# Antibody Fv designs against a Clostridium four-helix bundle protein

The target is a four-helix bundle protein from Clostridium.

Target sequence: MKKSVLMEASFNVAVEAVNIYKHLLAKNEYVISKQFLRSATSIGVNIIEAKYSESKKDFIHKFRIALKECNETLYWLELIEYSEEFKIEEVNNISKKCNSILRMIVSSIQTCEKNLDNADNIKAD

Starting Fv, with each chain numbered sequentially (H: heavy, L: light; target residues unprefixed): VH: QVHLVQSGSELKKPGASVKVSCKASGYSFILDRIKWVRQAPGQGLEWMGWIYQVVDSSAYAQGFTGRFVFSLDTSVDTAFLEISSLKTEDTGIYYCATFPLNDDDNPLDGFGRMAVWGRGTLVTVSS VL: QSVLTQPPSASGTPGQSVNISCSGSSSNLRRAKWYWYQQLPGTAPKLLIYRNNKRPSGVPDRFSGSKSDTSASLAISGLRSEDEADYYCATTIPPLRETLFGGGTKLTVL

Predicted structure:
Amino acid sequence: MKKSVLMEASFNVAVEAVNIYKHLLAKNEYVISKQFLRSATSIGVNIIEAKYSESKKDFIHKFRIALKECNETLYWLELIEYSEEFKIEEVNNISKKCNSILRMIVSSIQTCEKNLDNADNIKAD
Amino acid sequence: QVHLVQSGSELKKPGASVKVSCKASGYSFILDRIKWVRQAPGQGLEWMGWIYQVVDSSAYAQGFTGRFVFSLDTSVDTAFLEISSLKTEDTGIYYCATFPLNDDDNPLDGFGRMAVWGRGTLVTVSS
Amino acid sequence: QSVLTQPPSASGTPGQSVNISCSGSSSNLRRAKWYWYQQLPGTAPKLLIYRNNKRPSGVPDRFSGSKSDTSASLAISGLRSEDEADYYCATTIPPLRETLFGGGTKLTVL
């Protein structure tokens, strides 16, 4: 598998999420921590699965799942930040990385959708 | 620079419908949380809700859960507010607002910060 | 709608300072993020303060925000006649991510 900026970024988010997860466990938080870790690690999993997609439509589907997981991760980070007793310096940094990933995913979806539209032009008038 | 261009003033009768548009330019609209705010004549600002395409979700403030519908057409970067069964108390200025995120911004402000506002659409409902 | 309480009016003289208060009663507001908007007559609102005390680019530093417990305050120093406007506090509360506006304060510069 060839390396990509998006795959590296999503893996780095997963590594940071493990550290935040461990911090929350140390504070006896066992519910939000698990939901956060699941969503944060799922971003990269869906991006990797999209690299092996069998069609452009399947690729777009996998990227839309990654997009929703990234947005869910940002929701959990907002809740963690709101919950004063879990002050974590990493919240701002990981949030910025998630935003960068969102931008890359949206760009990839838009490019892939344009390519599907061009293929359909042969079928239309 | 991000701009929100709203549709022009509307004069309607009670019972009619209206559809206000809010077009974004200079930014990817699909990532935006579009908020709608009403201001009745001589009154304060009233949050109506938001629409967020990424998760196919909308939230409506209490009092706006019936005749008011938010929608989004990302192919033309345009948000819409549709008001059905118009009443005279629906008269007011309707604003769209958003916070276009970039790499230097705190992305956790996406739902709260209204950094960019449309100029407003006056909807007048009278007999 | 939920209520953030602002005084309906405030006044000051040019060159002086004024504070506009905004208070809520819910304990959920202790950790809320506060926003302030200026609305000049006949115009759309403009963001002055976000996240309690931060200014967007282009907003002069004579506008400052602060919070205490479930309350927020907008301070305007060096008052100018162009500061005569309506001022709204706002806050956003998870998990519903709804925004609450105060009723507004009409600032008069005498």

All structures and binding outcomes here are computed predictions, not measurements.

## 1. H:Pro107 to Val and H:Leu108 to Val

Replacing both H:Pro107 and H:Leu108 with Val is predicted to diminish binding. In the starting CDR-H3, the proline rests against Ser95, Lys96 and Asn99, and the leucine against Glu78 and Glu81. The mutant cannot be placed reliably on the target. Losing the proline's rigidity or the leucine's reach could be responsible, but the pair does not separate these effects.

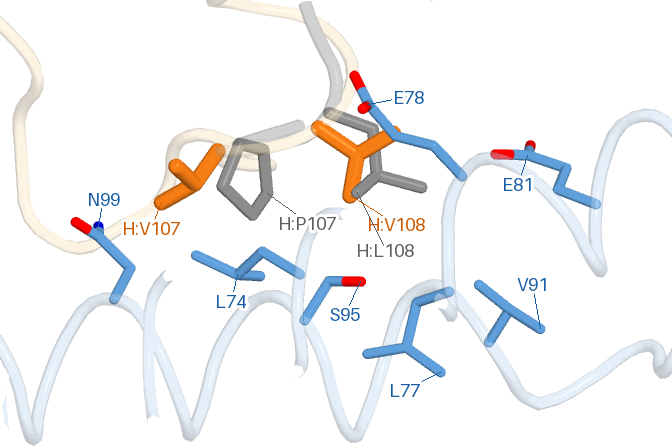
H:Pro107 to Val and H:Leu108 to Val near Leu74, Glu78, Glu81, Ser95 and Asn99, with old side chains gray, new ones orange and target residues blue. In every panel, a dashed line is a polar contact in that particular model; a bond that most other predictions lack is treated as absent in the text.

## 2. H:Asn102 to Tyr

With H:Asn102 changed to Tyr in CDR-H3, predicted affinity increases. Both side chains only graze Asn99 and Arg103, so direct contact does not explain the gain. Elsewhere, H:Leu31 meets Leu102, H:Leu101 meets Asn99, and H:Asn106 hydrogen-bonds to Glu81, suggesting that the ring helps settle the loops. This mutant becomes the best design so far.

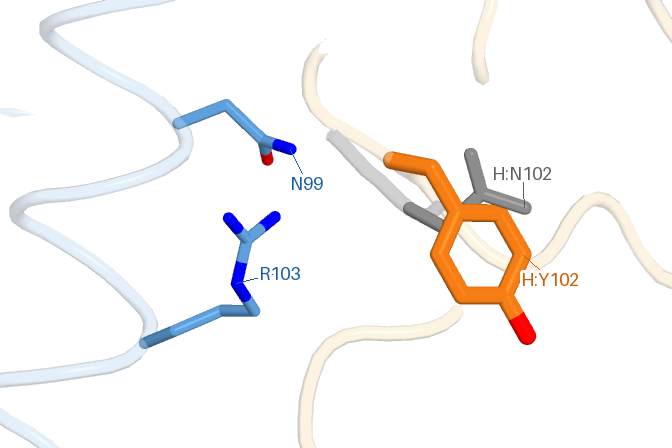
H:Asn102 to Tyr beside Asn99 and Arg103.

## 3. H:Asn106 to Ile

H:Asn106 to Ile, also in CDR-H3, is predicted to diminish binding. The asparagine hydrogen-bonds to Glu81 and Asn92, whereas isoleucine has no polar side-chain atoms and only brushes Asn92 and Lys96. A new backbone hydrogen bond between H:Tyr102 and Asn99, and contact between H:Leu108 and Leu74, apparently fail to compensate. H:Asn106 stays.

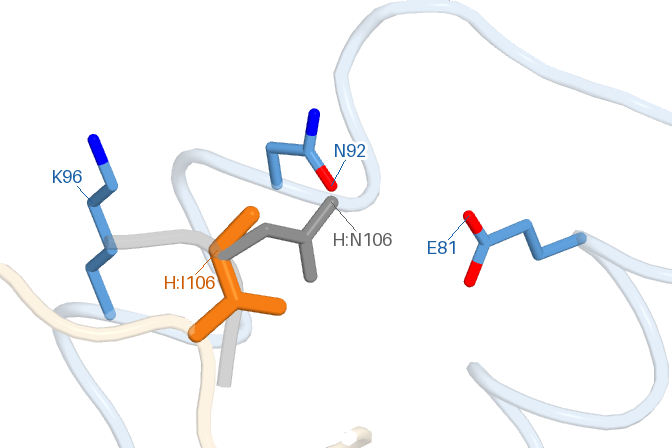
H:Asn106 to Ile with Glu81, Asn92 and Lys96.

## 4. H:Leu108 to Ile

Predicted affinity decreases sharply when H:Leu108 becomes Ile. The leucine lies against Leu77, Glu78, Glu81 and Ser95, while the mutant yields no dependable binding geometry. Isoleucine is equally large but branches at the β-carbon, and that bulk beside the backbone may suit the loop poorly. The replacement is discarded.

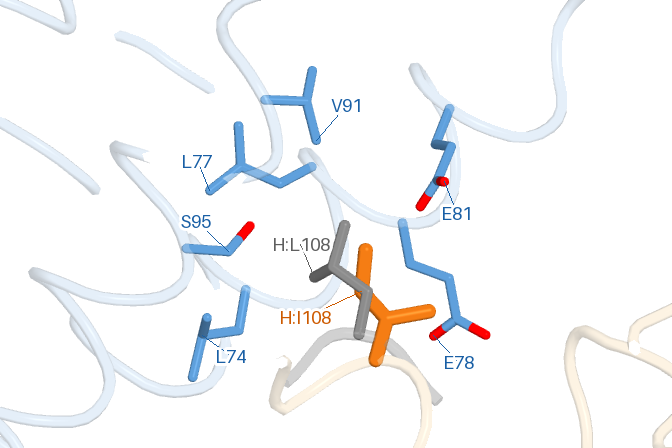
H:Leu108 to Ile among Leu74, Leu77, Glu78, Glu81 and Ser95.

## 5. H:Leu108 to Ile and L:Arg31 to Tyr

Combining H:Leu108 to Ile with L:Arg31 to Tyr is predicted to diminish binding relative to the best design so far. Here the isoleucine reaches Leu77, Glu78 and Ser95 but misses Glu81. In CDR-L1, tyrosine keeps the arginine's contact with Tyr82 but cannot form its salt bridge to Glu84.

H:Ile30 gains contact with Gln110, while H:Leu101 leaves Asn99 and H:Asn106 loses its bond to Glu81. Weaker engagement of the glutamates may contribute to the outcome. Neither replacement is kept.

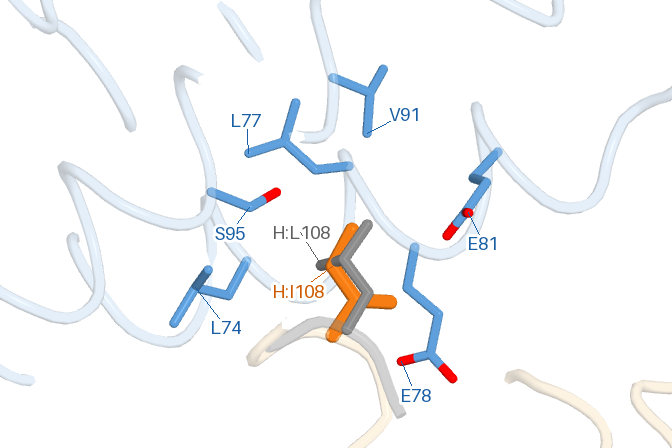
H:Leu108 to Ile with Leu77, Glu78, Glu81 and Ser95.

## 6. L:Thr92 to Tyr

L:Thr92 to Tyr in CDR-L3 is predicted to boost binding. Threonine makes no lasting contact with the target, but the longer tyrosine hydrogen-bonds to Glu78, whose carboxylate is a good acceptor for a phenolic hydroxyl. L:Pro94 also comes to rest on Glu78, although H:Leu101 loses contact with Asn99. The added reach probably accounts for the gain, and L:Tyr92 joins H:Tyr102 in the best design so far.

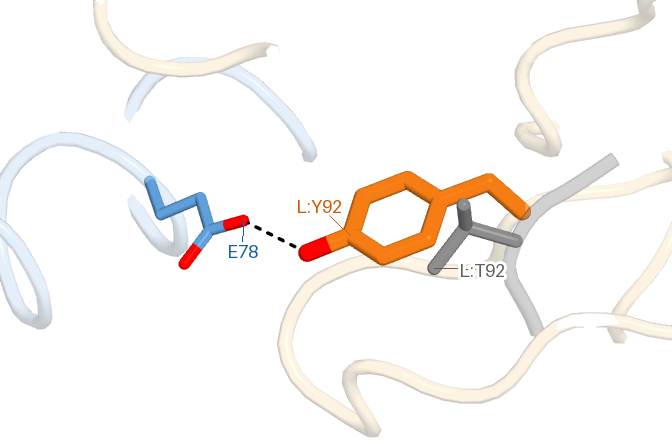
L:Thr92 to Tyr beside Glu78.

## 7. H:Leu31 to Arg

Changing H:Leu31 to Arg in CDR-H1 produces a large decrease in predicted affinity. Leucine covers Leu102, Arg103 and Val106, and with arginine the model finds no convincing placement for the Fv. A positive charge is plausibly unwelcome on a largely hydrophobic patch that already includes an arginine. The replacement is not adopted.

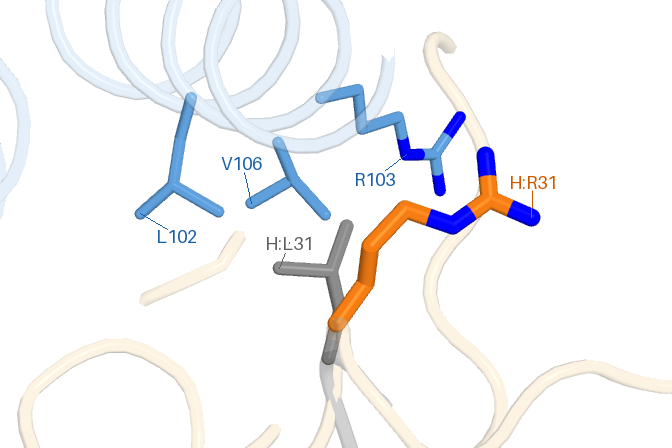
H:Leu31 to Arg facing Leu102, Arg103 and Val106.

## 8. H:Leu31 to Tyr and H:Leu108 to Asn

Together, H:Leu31 to Tyr and H:Leu108 to Asn are predicted to boost binding. The tyrosine covers Leu102, Arg103 and Val106 as leucine did, now with a broad, uncharged ring. At H:108, leucine's contacts with Leu74, Leu77, Glu78, Glu81 and Ser95 give way to a hydrogen bond from asparagine to the Leu74 backbone, with the Glu78 contact retained.

Backbone hydrogen bonds also appear between Asn99 and H:Tyr102, H:Asp103 and H:Asp105. Meanwhile H:Ile30 leaves Val106, and H:Tyr52 loses its hydrogen bond and packing with Asn71. A better-anchored CDR-H3 may outweigh these losses, though neither replacement can be credited alone. Both enter the best design so far.

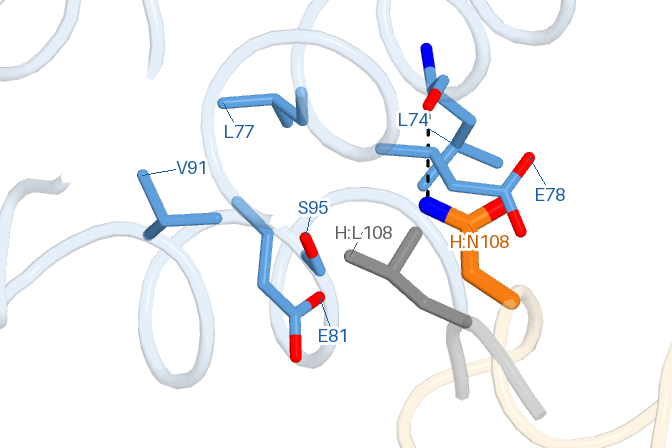
H:Leu108 to Asn among Leu74, Leu77, Glu78, Glu81 and Ser95.

## 9. H:Tyr52 to Gln

H:Tyr52 to Gln in CDR-H2 is predicted to diminish binding greatly. The tyrosine now only skims Asn71 and Leu102, and glutamine makes no persistent contact. In the light chain, L:Lys33 and L:Tyr92 lose their packing against Tyr82 as L:Arg31 gains it. So marginal a direct contact hardly explains the drop, and the ring may instead support the surrounding loops. H:Tyr52 is retained.

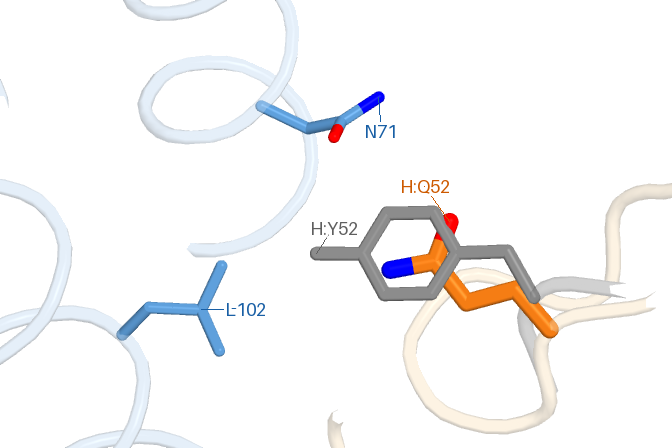
H:Tyr52 to Gln near Asn71 and Leu102.

## 10. H:Asn106 to Asp

Predicted affinity decreases steeply with H:Asn106 to Asp. Asparagine hydrogen-bonds to Asn92 and lies against Ser95, whereas aspartate makes only glancing contact with Asn92. The backbone bonds of H:Asp103 and H:Asp105 to Asn99 also disappear, although H:Pro107 gains Ser95 and Lys96.

Aspartate keeps the shape but lacks a side-chain hydrogen-bond donor, as did isoleucine, and it adds negative charge to an acidic loop near Glu81. The neutral amide seems to matter, and it stays.

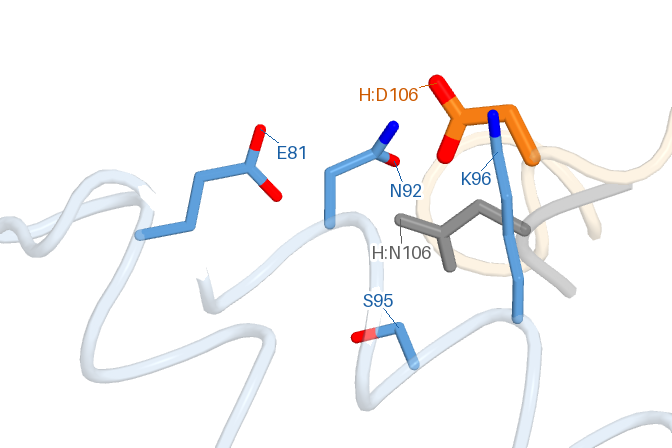
H:Asn106 to Asp with Glu81, Asn92, Ser95 and Lys96.

## 11. L:Tyr92 to Phe

Replacing L:Tyr92 with Phe is predicted to diminish binding severely. Tyrosine hydrogen-bonds to Glu78 and packs against both Glu78 and Tyr82, while phenylalanine sustains none of these contacts. The Fv also moves, taking H:Tyr31 from Leu102 and Arg103 toward Arg64 and Leu67. Because only the hydroxyl is removed, its bond to Glu78 probably helps fix the binding orientation. The tyrosine is kept.

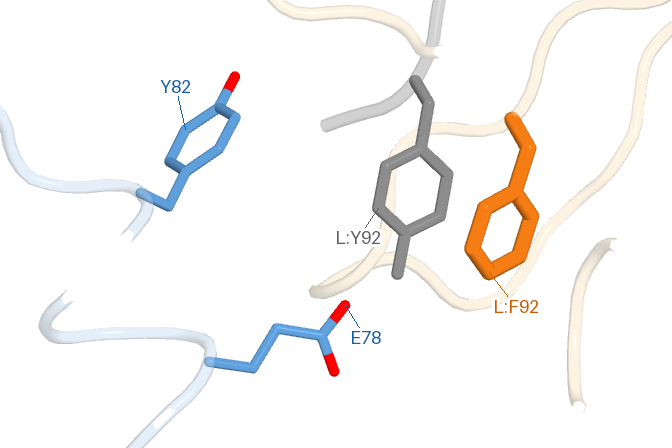
L:Tyr92 to Phe beside Glu78 and Tyr82.

## 12. H:Asn108 to Ala

When H:Asn108 becomes Ala, predicted affinity decreases. The methyl group cannot hydrogen-bond to the Leu74 backbone and has only faint contact with Leu74, Glu78 and Ser95. The Fv repositions, gaining a bond from H:Ser28 to Gln110 but losing the contacts of H:Tyr31 with Leu102 and Arg103. This single replacement suggests that the amide contributes in its own right, and the mutant is set aside.

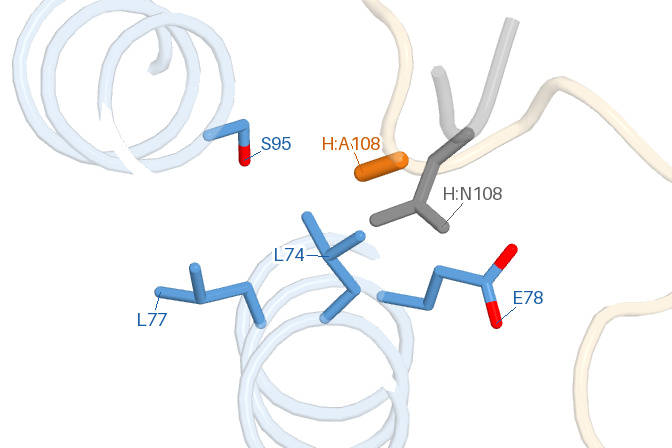
H:Asn108 to Ala with Leu74, Leu77, Glu78 and Ser95.

## 13. H:Pro107 to Leu

A large decrease in predicted affinity follows H:Pro107 to Leu. Proline sits against Leu74 and Asn99, whereas leucine contacts Lys96 instead. The Fv docks differently, with H:Tyr31 leaving Leu102 and Arg103, and H:Leu101 losing its backbone bond to Arg103. Proline's compact ring may hold CDR-H3 in a suitable shape, a reading consistent with the earlier double valine mutant. H:Pro107 remains.

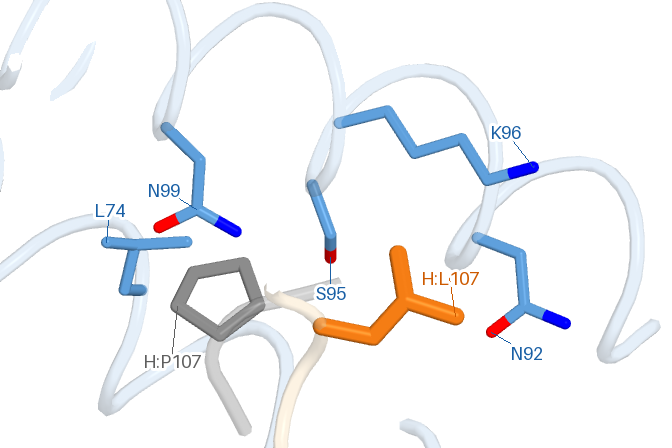
H:Pro107 to Leu among Leu74, Ser95, Lys96 and Asn99.

## 14. H:Tyr52 to Leu

H:Tyr52 to Leu is predicted to diminish binding substantially. The tyrosine's contact with Asn71 and Leu102 is slight, yet the mutant has no well-defined position on the target. The contacts again leave the result unexplained. Since neither polar glutamine nor hydrophobic leucine substitutes, the tyrosine may have a structural role, and it is preserved.

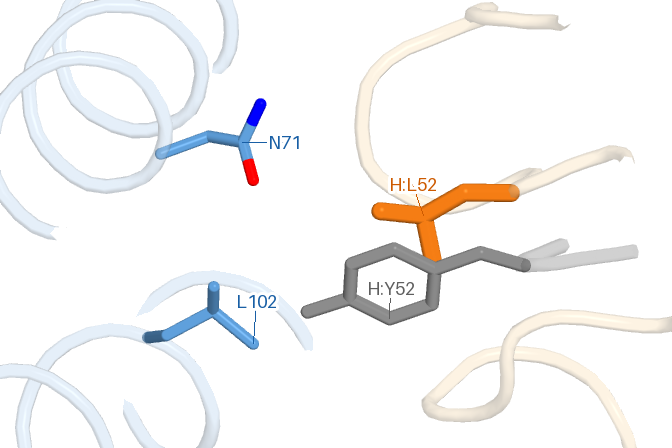
H:Tyr52 to Leu near Asn71 and Leu102.

## 15. H:Asn108 to Val

With H:Asn108 changed to Val, predicted affinity decreases strongly. Valine touches Leu77 and Glu78 but cannot supply the hydrogen bond to the Leu74 backbone. The Fv is displaced, H:Tyr31 loses Leu102 and Arg103, and H:Tyr102 loses its bond to Asn99. The drop exceeds that for alanine, suggesting a cost of β-branching beyond the missing amide, in line with the isoleucine mutants. H:Asn108 is kept.

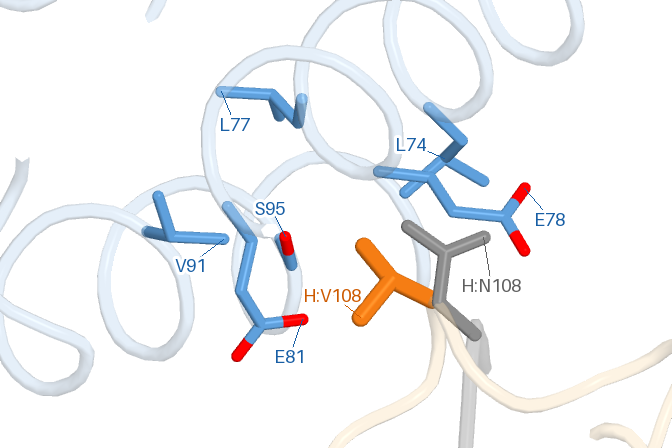
H:Asn108 to Val among Leu74, Leu77, Glu78, Glu81 and Ser95.

## Final design and what the target favors

The best design overall is mutant 8, which carries H:Leu31 to Tyr, H:Asn102 to Tyr, H:Leu108 to Asn and L:Thr92 to Tyr. Its predicted affinity is far higher than that of the starting Fv, and its interface is modelled with confidence.

Final sequence: VH: QVHLVQSGSELKKPGASVKVSCKASGYSFIYDRIKWVRQAPGQGLEWMGWIYQVVDSSAYAQGFTGRFVFSLDTSVDTAFLEISSLKTEDTGIYYCATFPLYDDDNPNDGFGRMAVWGRGTLVTVSS VL: QSVLTQPPSASGTPGQSVNISCSGSSSNLRRAKWYWYQQLPGTAPKLLIYRNNKRPSGVPDRFSGSKSDTSASLAISGLRSEDEADYYCATYIPPLRETLFGGGTKLTVL

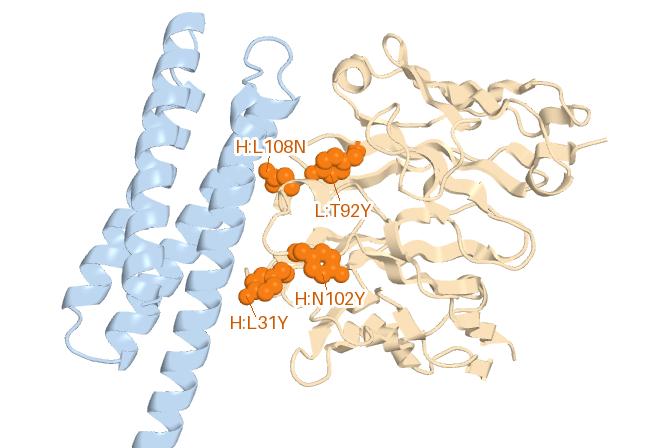
The final complex, with the target pale blue, the binder pale orange and side chains that differ from the start as orange spheres.

The predictions favor a CDR-H3 held to the helices by precise polar contacts. These come from neutral amides at H:106 and H:108, bonding to Asn92 and the Leu74 backbone, with proline between them. The loop's backbone engages Asn99 and Arg103, H:Asp103 forms a salt bridge with Arg103, and tyrosine at H:102 seems to help indirectly.

On the light chain, they favor tyrosine at L:92, with its hydroxyl on Glu78 and its ring against Tyr82. L:Arg51 and L:Arg97 pair with Glu81 and Glu78, although neither was varied. The patch of Leu102, Arg103 and Val106 suits a large uncharged side chain at H:31, and H:52 is best left as tyrosine despite its slight contact.

The predictions argue against arginine at H:31, glutamine or leucine at H:52, isoleucine or aspartate at H:106, leucine at H:107, alanine or β-branched residues at H:108, and removing the hydroxyl at L:92.